# Designing an antibody against GrpE

A single phenylalanine, on a strand among valines and glutamines, is the only aromatic residue in the site we are looking at. Our target is the protein GrpE from Ligilactobacillus equi, and our binder is an antibody Fv.

Here is the target: MTDKYYRAEAEMANMTKRMKKEQEQILKYQGQDLIKEILPSLDNLNRALEIEVDDEASVQLKKGVEMVASGVENALKNHHVEKIASLGEKFDPTKHQAVQSVPVEDGQEADTIVQVFQDGYMLKDRVLRPAMVVVAQ

Here is the starting design: VH: QVQLVQSGAEVAKPGTSVKLSCKASGYSFNKREFQWVKQRPGQGLEWIGTIDLGKGTTGYAQKFQGKATLTADKSSKTVYMHLSSLASEDSAVYYCARNNAKPTRAPAYWGQGTSVTVSS VL: DIVMTQSHLSMSTSLGDPVSITCKASQDVLMAVAWYQQKPGQSPRRLIYSALIRDIGVPDRFTGSGAGTDFTFTISSVQAEDLAVYYCQQVNSDTLTFGGGTKLEIK

This is the structural model for those sequences.
Amino acid sequence: MTDKYYRAEAEMANMTKRMKKEQEQILKYQGQDLIKEILPSLDNLNRALEIEVDDEASVQLKKGVEMVASGVENALKNHHVEKIASLGEKFDPTKHQAVQSVPVEDGQEADTIVQVFQDGYMLKDRVLRPAMVVVAQ
Amino acid sequence: QVQLVQSGAEVAKPGTSVKLSCKASGYSFNKREFQWVKQRPGQGLEWIGTIDLGKGTTGYAQKFQGKATLTADKSSKTVYMHLSSLASEDSAVYYCARNNAKPTRAPAYWGQGTSVTVSS
Amino acid sequence: DIVMTQSHLSMSTSLGDPVSITCKASQDVLMAVAWYQQKPGQSPRRLIYSALIRDIGVPDRFTGSGAGTDFTFTISSVQAEDLAVYYCQQVNSDTLTFGGGTKLEIK
């Protein structure tokens, strides 16, 4: 009788520990699905900034787009979402995706990222999406 | 706004040559890569070659080596393609195209095309 | 030169239906593939580059996928204005070759 009681208590304690750990993981990465859905819109803002303009009205509009993109990035940073360091870094397949390669030049180390096609993002220590990059090889 | 304006239609006799032009608007002409693309009537796109003004290099498809020569004039922001020894198979629309500021070589901006007709 | 093969020269579909167009490279081109739309009498328009990146102003119904040698371009719900020829192009080599094109016809 006493032995059966202590086994039930141990099982309940183990279940409670597992549930608390699972809850902590959910809270730690809360909002990741929303962030993943916002990233394509941020990419579109950055692509709009690629448009070459030479008239004053278009330059002012482009400045406004740049401010919006920066504001979104700052809001993401305030919620622990940061760009993956890419340009000039060594290629890391857990964080980067090679979309194109170019020959190594001018004493440049092999597997160095020379261009970024699309930024990657991390939420805390989790990769939400890799950066799409050009690698020197 | 980037625009590529190509020279007008050409009619030429077999064995002669033609020089097509493609005038670019906007800034950064000296940093861009231009491509030339052939399209015969009712047929697909065929890459001829590229001129990379940033690196100062040219490249050609094997089929067009010796046929096409790409040059540029920085002061007029114009790219040229010279086609030699014209034959009936050279009758086509020729496009010039340019990449944008991002690293992809796939062209984002296309000219209106220049029709070349080779007739005896 | 790298050969880009589009296996279907033409495809017929109904408005609102999905369609997928394929492109196969003769060797590994990573993700350095672009997709172009050419409507009758017009210059080509780039829709997708780096296999999956949609240009600004291109509708969400156009998507691209693939890596290595096998690439797919998909229109999720075909519209009347999508009548065109679609080309792939690889840009991971010294030559920048196009596929033969796939003509999309609307029933």

Numbering is sequential along each chain. Antibody residues carry VH or VL, and all others belong to GrpE. At the start, VL CDR1 pairs its backbone with Val99, VL CDR2 and VH CDR3 meet at Phe117, and two VH arginines form salt bridges with Glu52. We compare each mutant with the parent, the best design so far. Every structure and outcome here is computed, and none has been tested experimentally.

Mutant 1. Taken alone, VL Ser50Gly may well bind more tightly than the parent, the prediction says. The serine in CDR2 rests against Phe117, whereas glycine only grazes Phe117 and Met132. Its neighbours VL Tyr49 and VL Ile53 now reach the ring, and VH Lys55 gains a salt bridge to Glu105. Removing the side chain probably lets the loop settle closer. We keep this mutation.

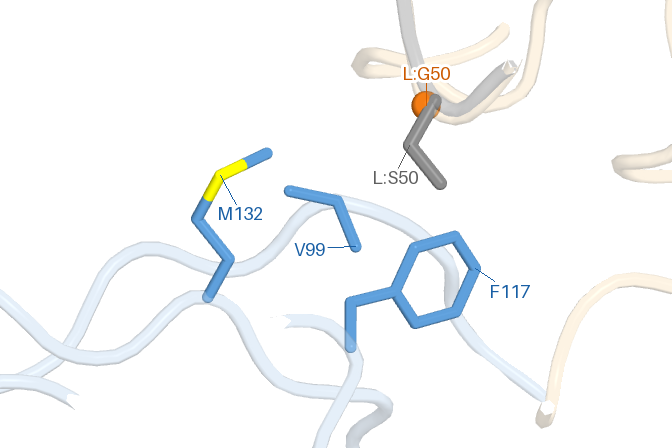
VL Ser50Gly is shown with the old side chain gray, the new residue orange, and target Val99, Phe117 and Met132 blue. Throughout, dashed lines are the polar contacts of just the one model drawn; some don't hold up in repeat predictions, and the text doesn't count them.

Mutant 2. As a variant of the parent, VL Met31Phe with VL Ile56Val is a far weaker predicted binder. In the parent, the CDR1 methionine lies against Gln97 and Val99, and the CDR2 isoleucine touches Ala48. The mutant cannot be placed reliably. A rigid ring might disturb the backbone pairing with Val99, but we cannot separate the two mutations, and we keep neither.

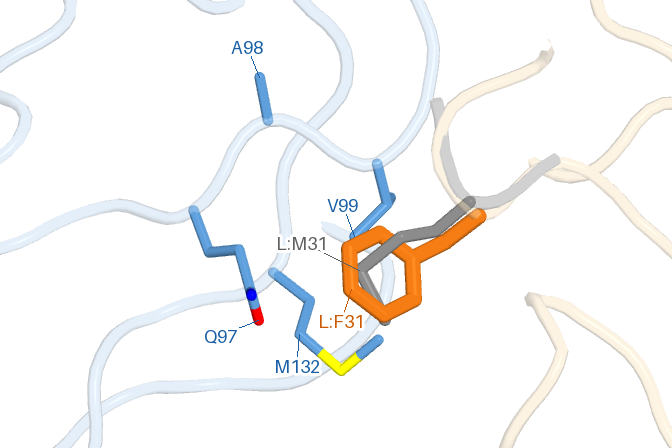
VL Met31Phe is shown with target Gln97, Ala98, Val99 and Met132.

Mutant 3. We flag VL Met31Thr with VL Leu52Tyr for a large predicted affinity loss. The pair replaces the methionine beside Val99 and the CDR2 leucine against Met132, and no dependable binding arrangement emerges. Both hydrophobic contacts change in shape and polarity, so either could be responsible. The parent stays.

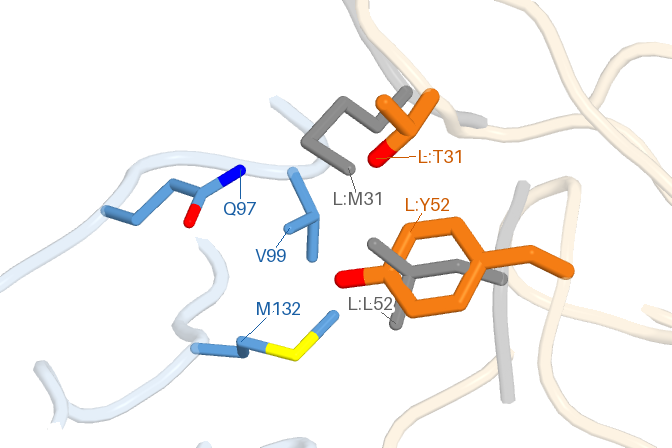
VL Met31Thr and VL Leu52Tyr are shown with target Gln97, Val99 and Met132.

Mutant 4. Where VL Leu30Pro is made, predicted affinity falls. The CDR1 leucine spans Val99, Gln100 and Ser101, while proline just brushes Ala98 and Val99. VL Asn92 loses its hydrogen bond to Ser101, although VL Val91 gains one to Gln100. Proline probably covers too little of this surface, so leucine stays.

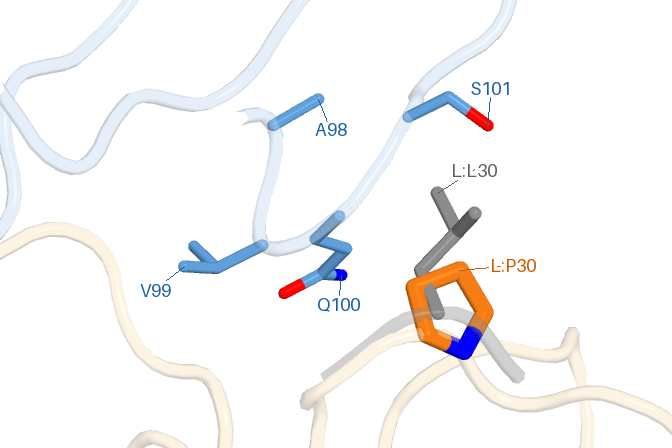
VL Leu30Pro is shown with target Ala98, Val99, Gln100 and Ser101.

Mutant 5. VH Arg32Asn with VL Ile53Glu seems to hurt modelled binding badly. We give up a CDR1 arginine paired with Glu52, and we put a charge where isoleucine meets Arg47, Phe117 and Met132. Either the missing salt bridge or a carboxylate on hydrophobic surface could be costly, but we have no trustworthy complex to inspect. Both mutations are dropped.

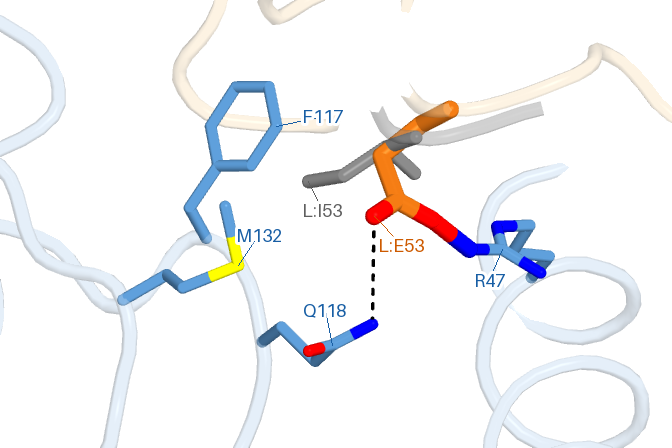
VL Ile53Glu is shown with target Arg47, Phe117, Gln118 and Met132.

Mutant 6. On its own, VL Gly50Asp is expected to bind far less tightly than the parent. Glycine sits just within reach of Phe117 and Met132, and with aspartate the docking becomes uncertain. Since glycine also outperforms serine, we can infer that this spot has little room for a polar side chain, especially a charged one. Glycine stays.

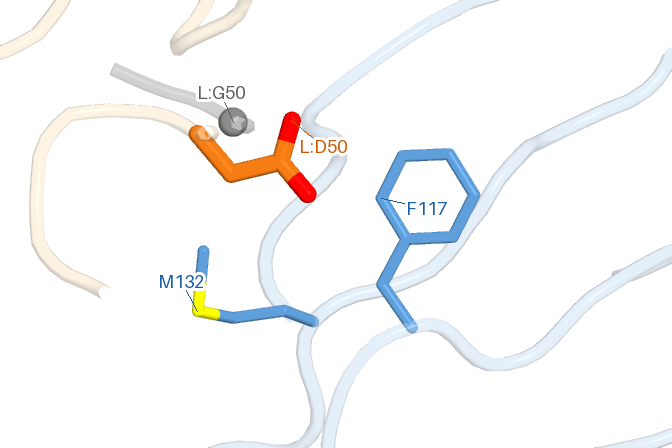
VL Gly50Asp is shown with target Phe117 and Met132.

Mutant 7. VL Met31Arg makes the parent a weaker predicted binder. Arginine retains the contacts with Gln97 and Val99, preserves the backbone pairing, and even adds a hydrogen bond to Gln97. The contacts therefore don't explain the loss, though partly burying a charge might. We keep methionine.

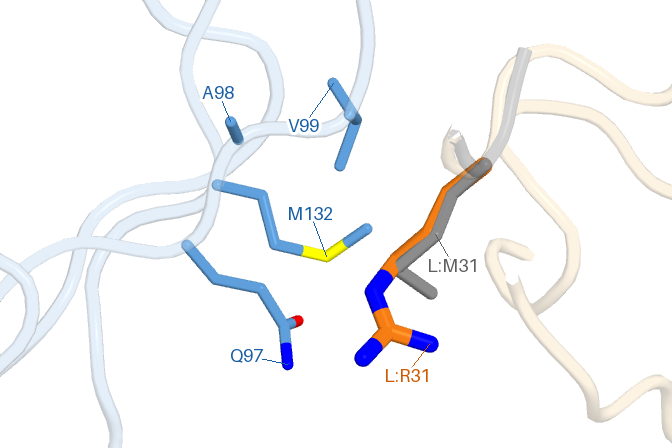
VL Met31Arg is shown with target Gln97, Ala98, Val99 and Met132.

Mutant 8. We flag VL Ile53Leu as making little difference to predicted affinity. Leucine still leans on Phe117 and Met132, and it trades Arg47 for Gln118. Covering that hydrophobic pair apparently matters more than where the side chain branches. The parent is unchanged.

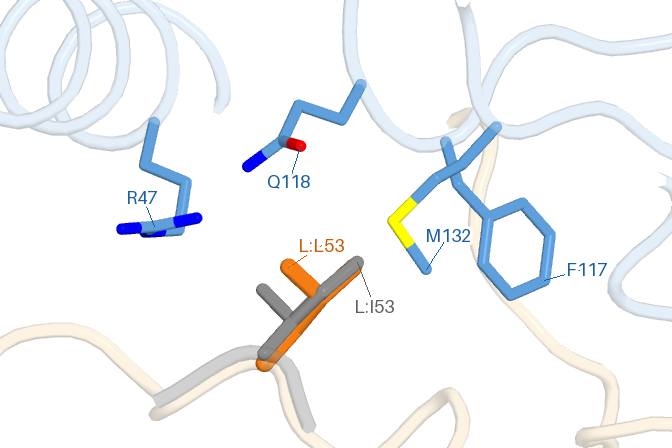
VL Ile53Leu is shown with target Arg47, Phe117, Gln118 and Met132.

Mutant 9. With VH Pro103Leu, computed affinity is roughly preserved. The CDR3 proline sits against Gln115 and Phe117, but leucine only skims them. Elsewhere, VL Val91 gains a backbone hydrogen bond to Gln100, and VL Leu30 leaves Ser101. Proline's contacts look replaceable, but without a gain we keep the parent.

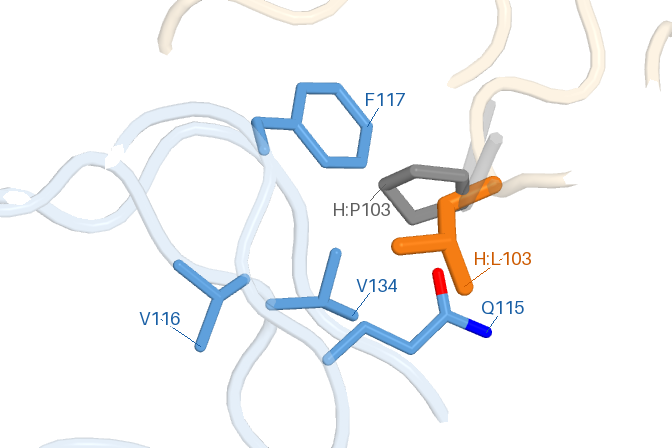
VH Pro103Leu is shown with target Gln115, Val116, Phe117 and Val134.

Mutant 10. VH Tyr27Gln seems not to matter for predicted binding. The CDR1 tyrosine lies along Glu52, Val53 and Asp54 and hydrogen-bonds to the Val53 backbone, whereas glutamine scarcely reaches Glu52. That suggests the ring's hold on this loop contributes little. The mutation is not carried forward.

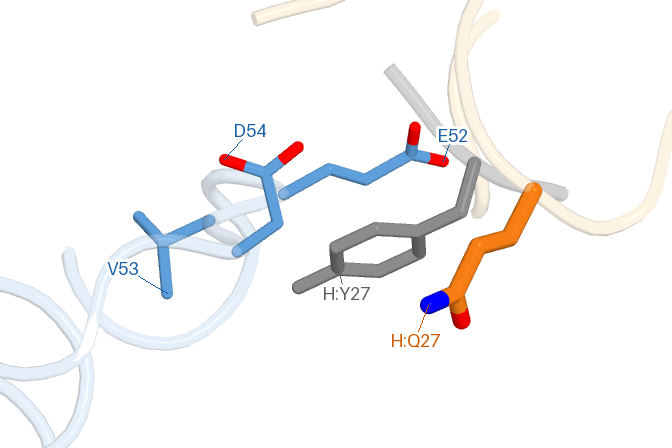
VH Tyr27Gln is shown with target Glu52, Val53 and Asp54.

Mutant 11. Taken alone, VL Leu30Ser is predicted to bind much less tightly than the parent. We lose the leucine that covers Val99 through Ser101, and no convincing complex remains. As with proline, a shorter side chain does worse, which suggests a need for nonpolar bulk here. We retain leucine.

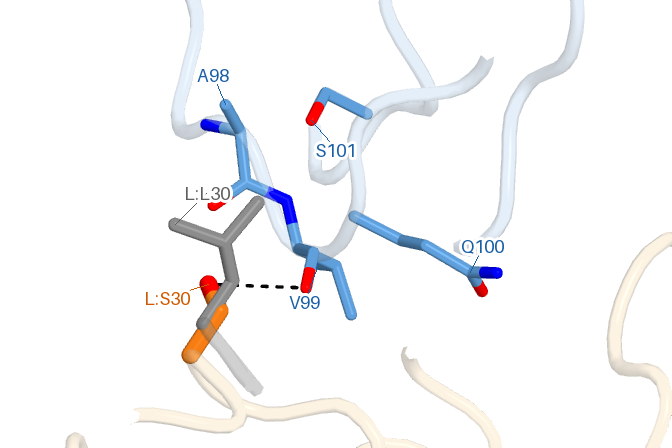
VL Leu30Ser is shown with target Ala98, Val99, Gln100 and Ser101.

Mutant 12. As a variant of the parent, VH Thr104Leu is a stronger predicted binder. Threonine touches Phe117, while leucine lies against Gln115 and makes a backbone hydrogen bond with it. VH Ala101 and VH Lys102 also engage Gln115, although VH Pro103 lets go of it and VL CDR1 sheds contacts with Gln97 and Ser101. The gain may come from VH CDR3 resettling along the strand. This becomes the parent.

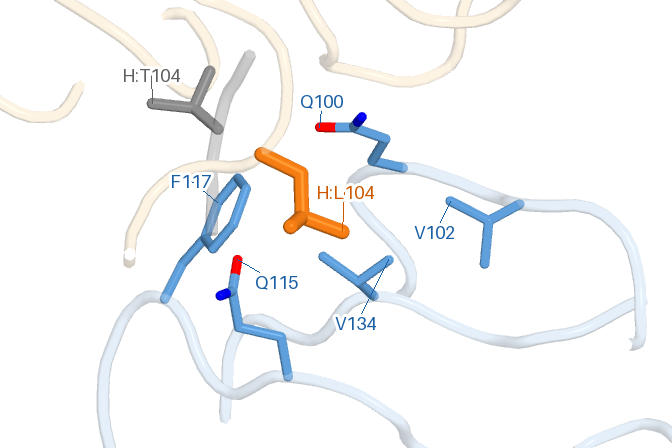
VH Thr104Leu is shown with target Gln100, Val102, Gln115, Phe117 and Val134.

Mutant 13. We flag VL Met31Tyr for a predicted loss of affinity. Tyrosine keeps methionine's hold on Val99 and adds a hydrogen bond to Gln97. However, VL Leu52 loses Met132, and VH Leu104 shifts from Gln115 to Phe117. Perhaps accommodating the ring disturbs the wider fit. Methionine stays.

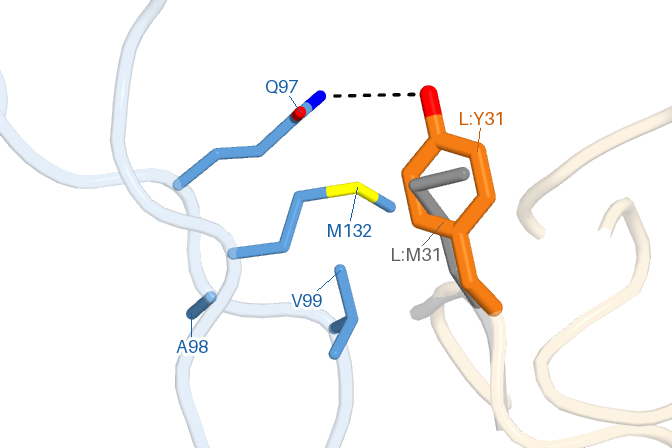
VL Met31Tyr is shown with target Gln97, Ala98, Val99 and Met132.

Mutant 14. Where VL Arg54Tyr is made, modelled affinity drops. The CDR2 arginine hardly meets Arg47, and tyrosine gains a backbone hydrogen bond there. Meanwhile, VH Gln1 and VH Ala101 lose their hydrogen bonds to Asp54 and Gln115, respectively. Those distant losses may outweigh the gain, but the connection is unclear. We keep the parent.

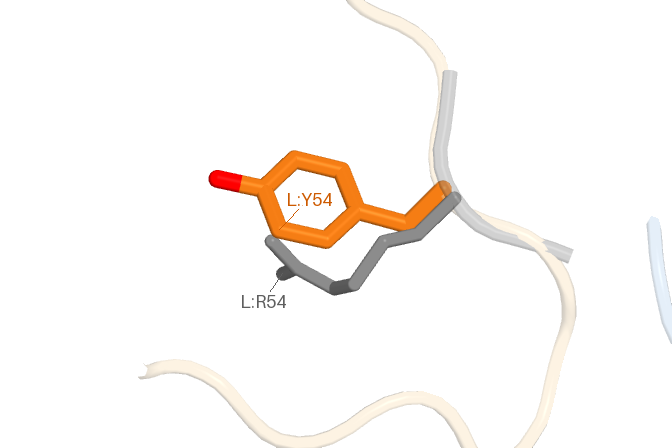
VL Arg54Tyr is shown with no target residue close enough to draw.

Mutant 15. VH Tyr27Thr with VH Arg32Val seems to hurt computed binding. Threonine keeps only a trace of tyrosine's contact with the Glu52 loop, and valine cannot replace the salt bridge. VH Ser28 picks up a hydrogen bond to Glu52, but VH Ala101 loses its bond to Gln115. The earlier tolerance of VH Tyr27Gln casts suspicion on the lost arginine, without proving it responsible. We keep neither.

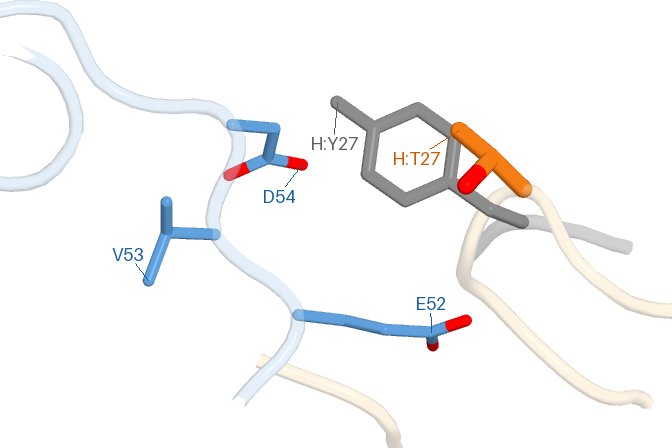
VH Tyr27Thr is shown with target Glu52, Val53 and Asp54.

Mutant 16. VH Pro103Tyr with VL Asn92Gln may well bind more tightly than the parent, according to the prediction. Where proline touches only Phe117, tyrosine settles among Val102, Val114, Gln115 and Val134. It hydrogen-bonds to Glu105 and Gln108 and makes backbone hydrogen bonds with Gln100 and Gln115. In VL CDR3, glutamine keeps the bond to the Ser101 backbone and adds one to its side chain. VH Lys102 gains a salt bridge to Glu105, while VH Arg32 loses its bridge to Glu52. A ring with a polar tip plausibly suits this mixed surface, but the credit belongs to the pair, and we keep both.

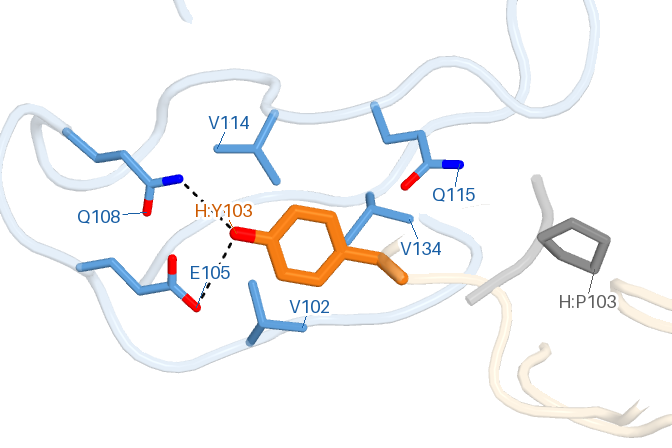
VH Pro103Tyr is shown with target Val102, Glu105, Gln108, Val114, Gln115 and Val134, the old binder laid onto the new pose.

Our best design thus combines VL Ser50Gly, VL Asn92Gln, VH Pro103Tyr and VH Thr104Leu. It is predicted to bind far better than the start, with a confidently modelled interface.

Here is its sequence: VH: QVQLVQSGAEVAKPGTSVKLSCKASGYSFNKREFQWVKQRPGQGLEWIGTIDLGKGTTGYAQKFQGKATLTADKSSKTVYMHLSSLASEDSAVYYCARNNAKYLRAPAYWGQGTSVTVSS VL: DIVMTQSHLSMSTSLGDPVSITCKASQDVLMAVAWYQQKPGQSPRRLIYGALIRDIGVPDRFTGSGAGTDFTFTISSVQAEDLAVYYCQQVQSDTLTFGGGTKLEIK

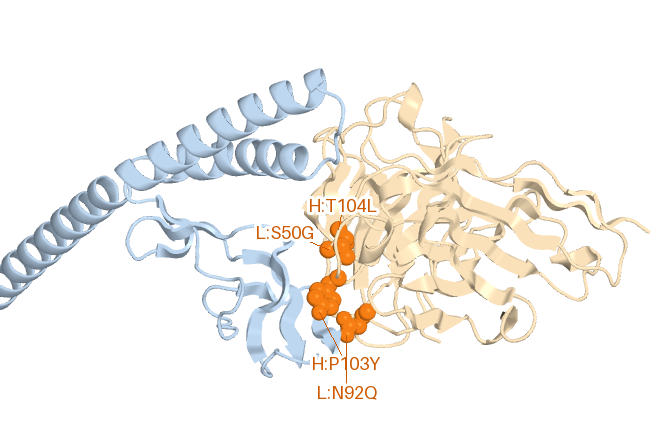
The whole final complex is shown with the target pale blue, the binder pale orange, and side chains that differ from the start as orange spheres.

So what does GrpE want from a binder? Around Val99, the predictions favor backbone pairing with VL CDR1, supported by the sizeable nonpolar side chains of VL Leu30 and VL Met31. Over Phe117 and Met132, they favor VL Gly50 amid hydrophobic neighbours, with isoleucine or leucine at VL position 53. In the CDR3 loops they favor VH Leu104 and, as a pair, VH Tyr103 among the valines and VL Gln92 beside Ser101. Basic VH side chains meet Glu52 and Glu105, while the ring of VH Tyr27 appears dispensable.

The predictions discourage shortening VL Leu30, replacing VL Met31 with arginine or tyrosine, putting tyrosine at VL position 54, and bringing an acidic side chain up to Phe117. They also warn us against trusting an extra hydrogen bond, since several mutants gain one and still lose predicted affinity.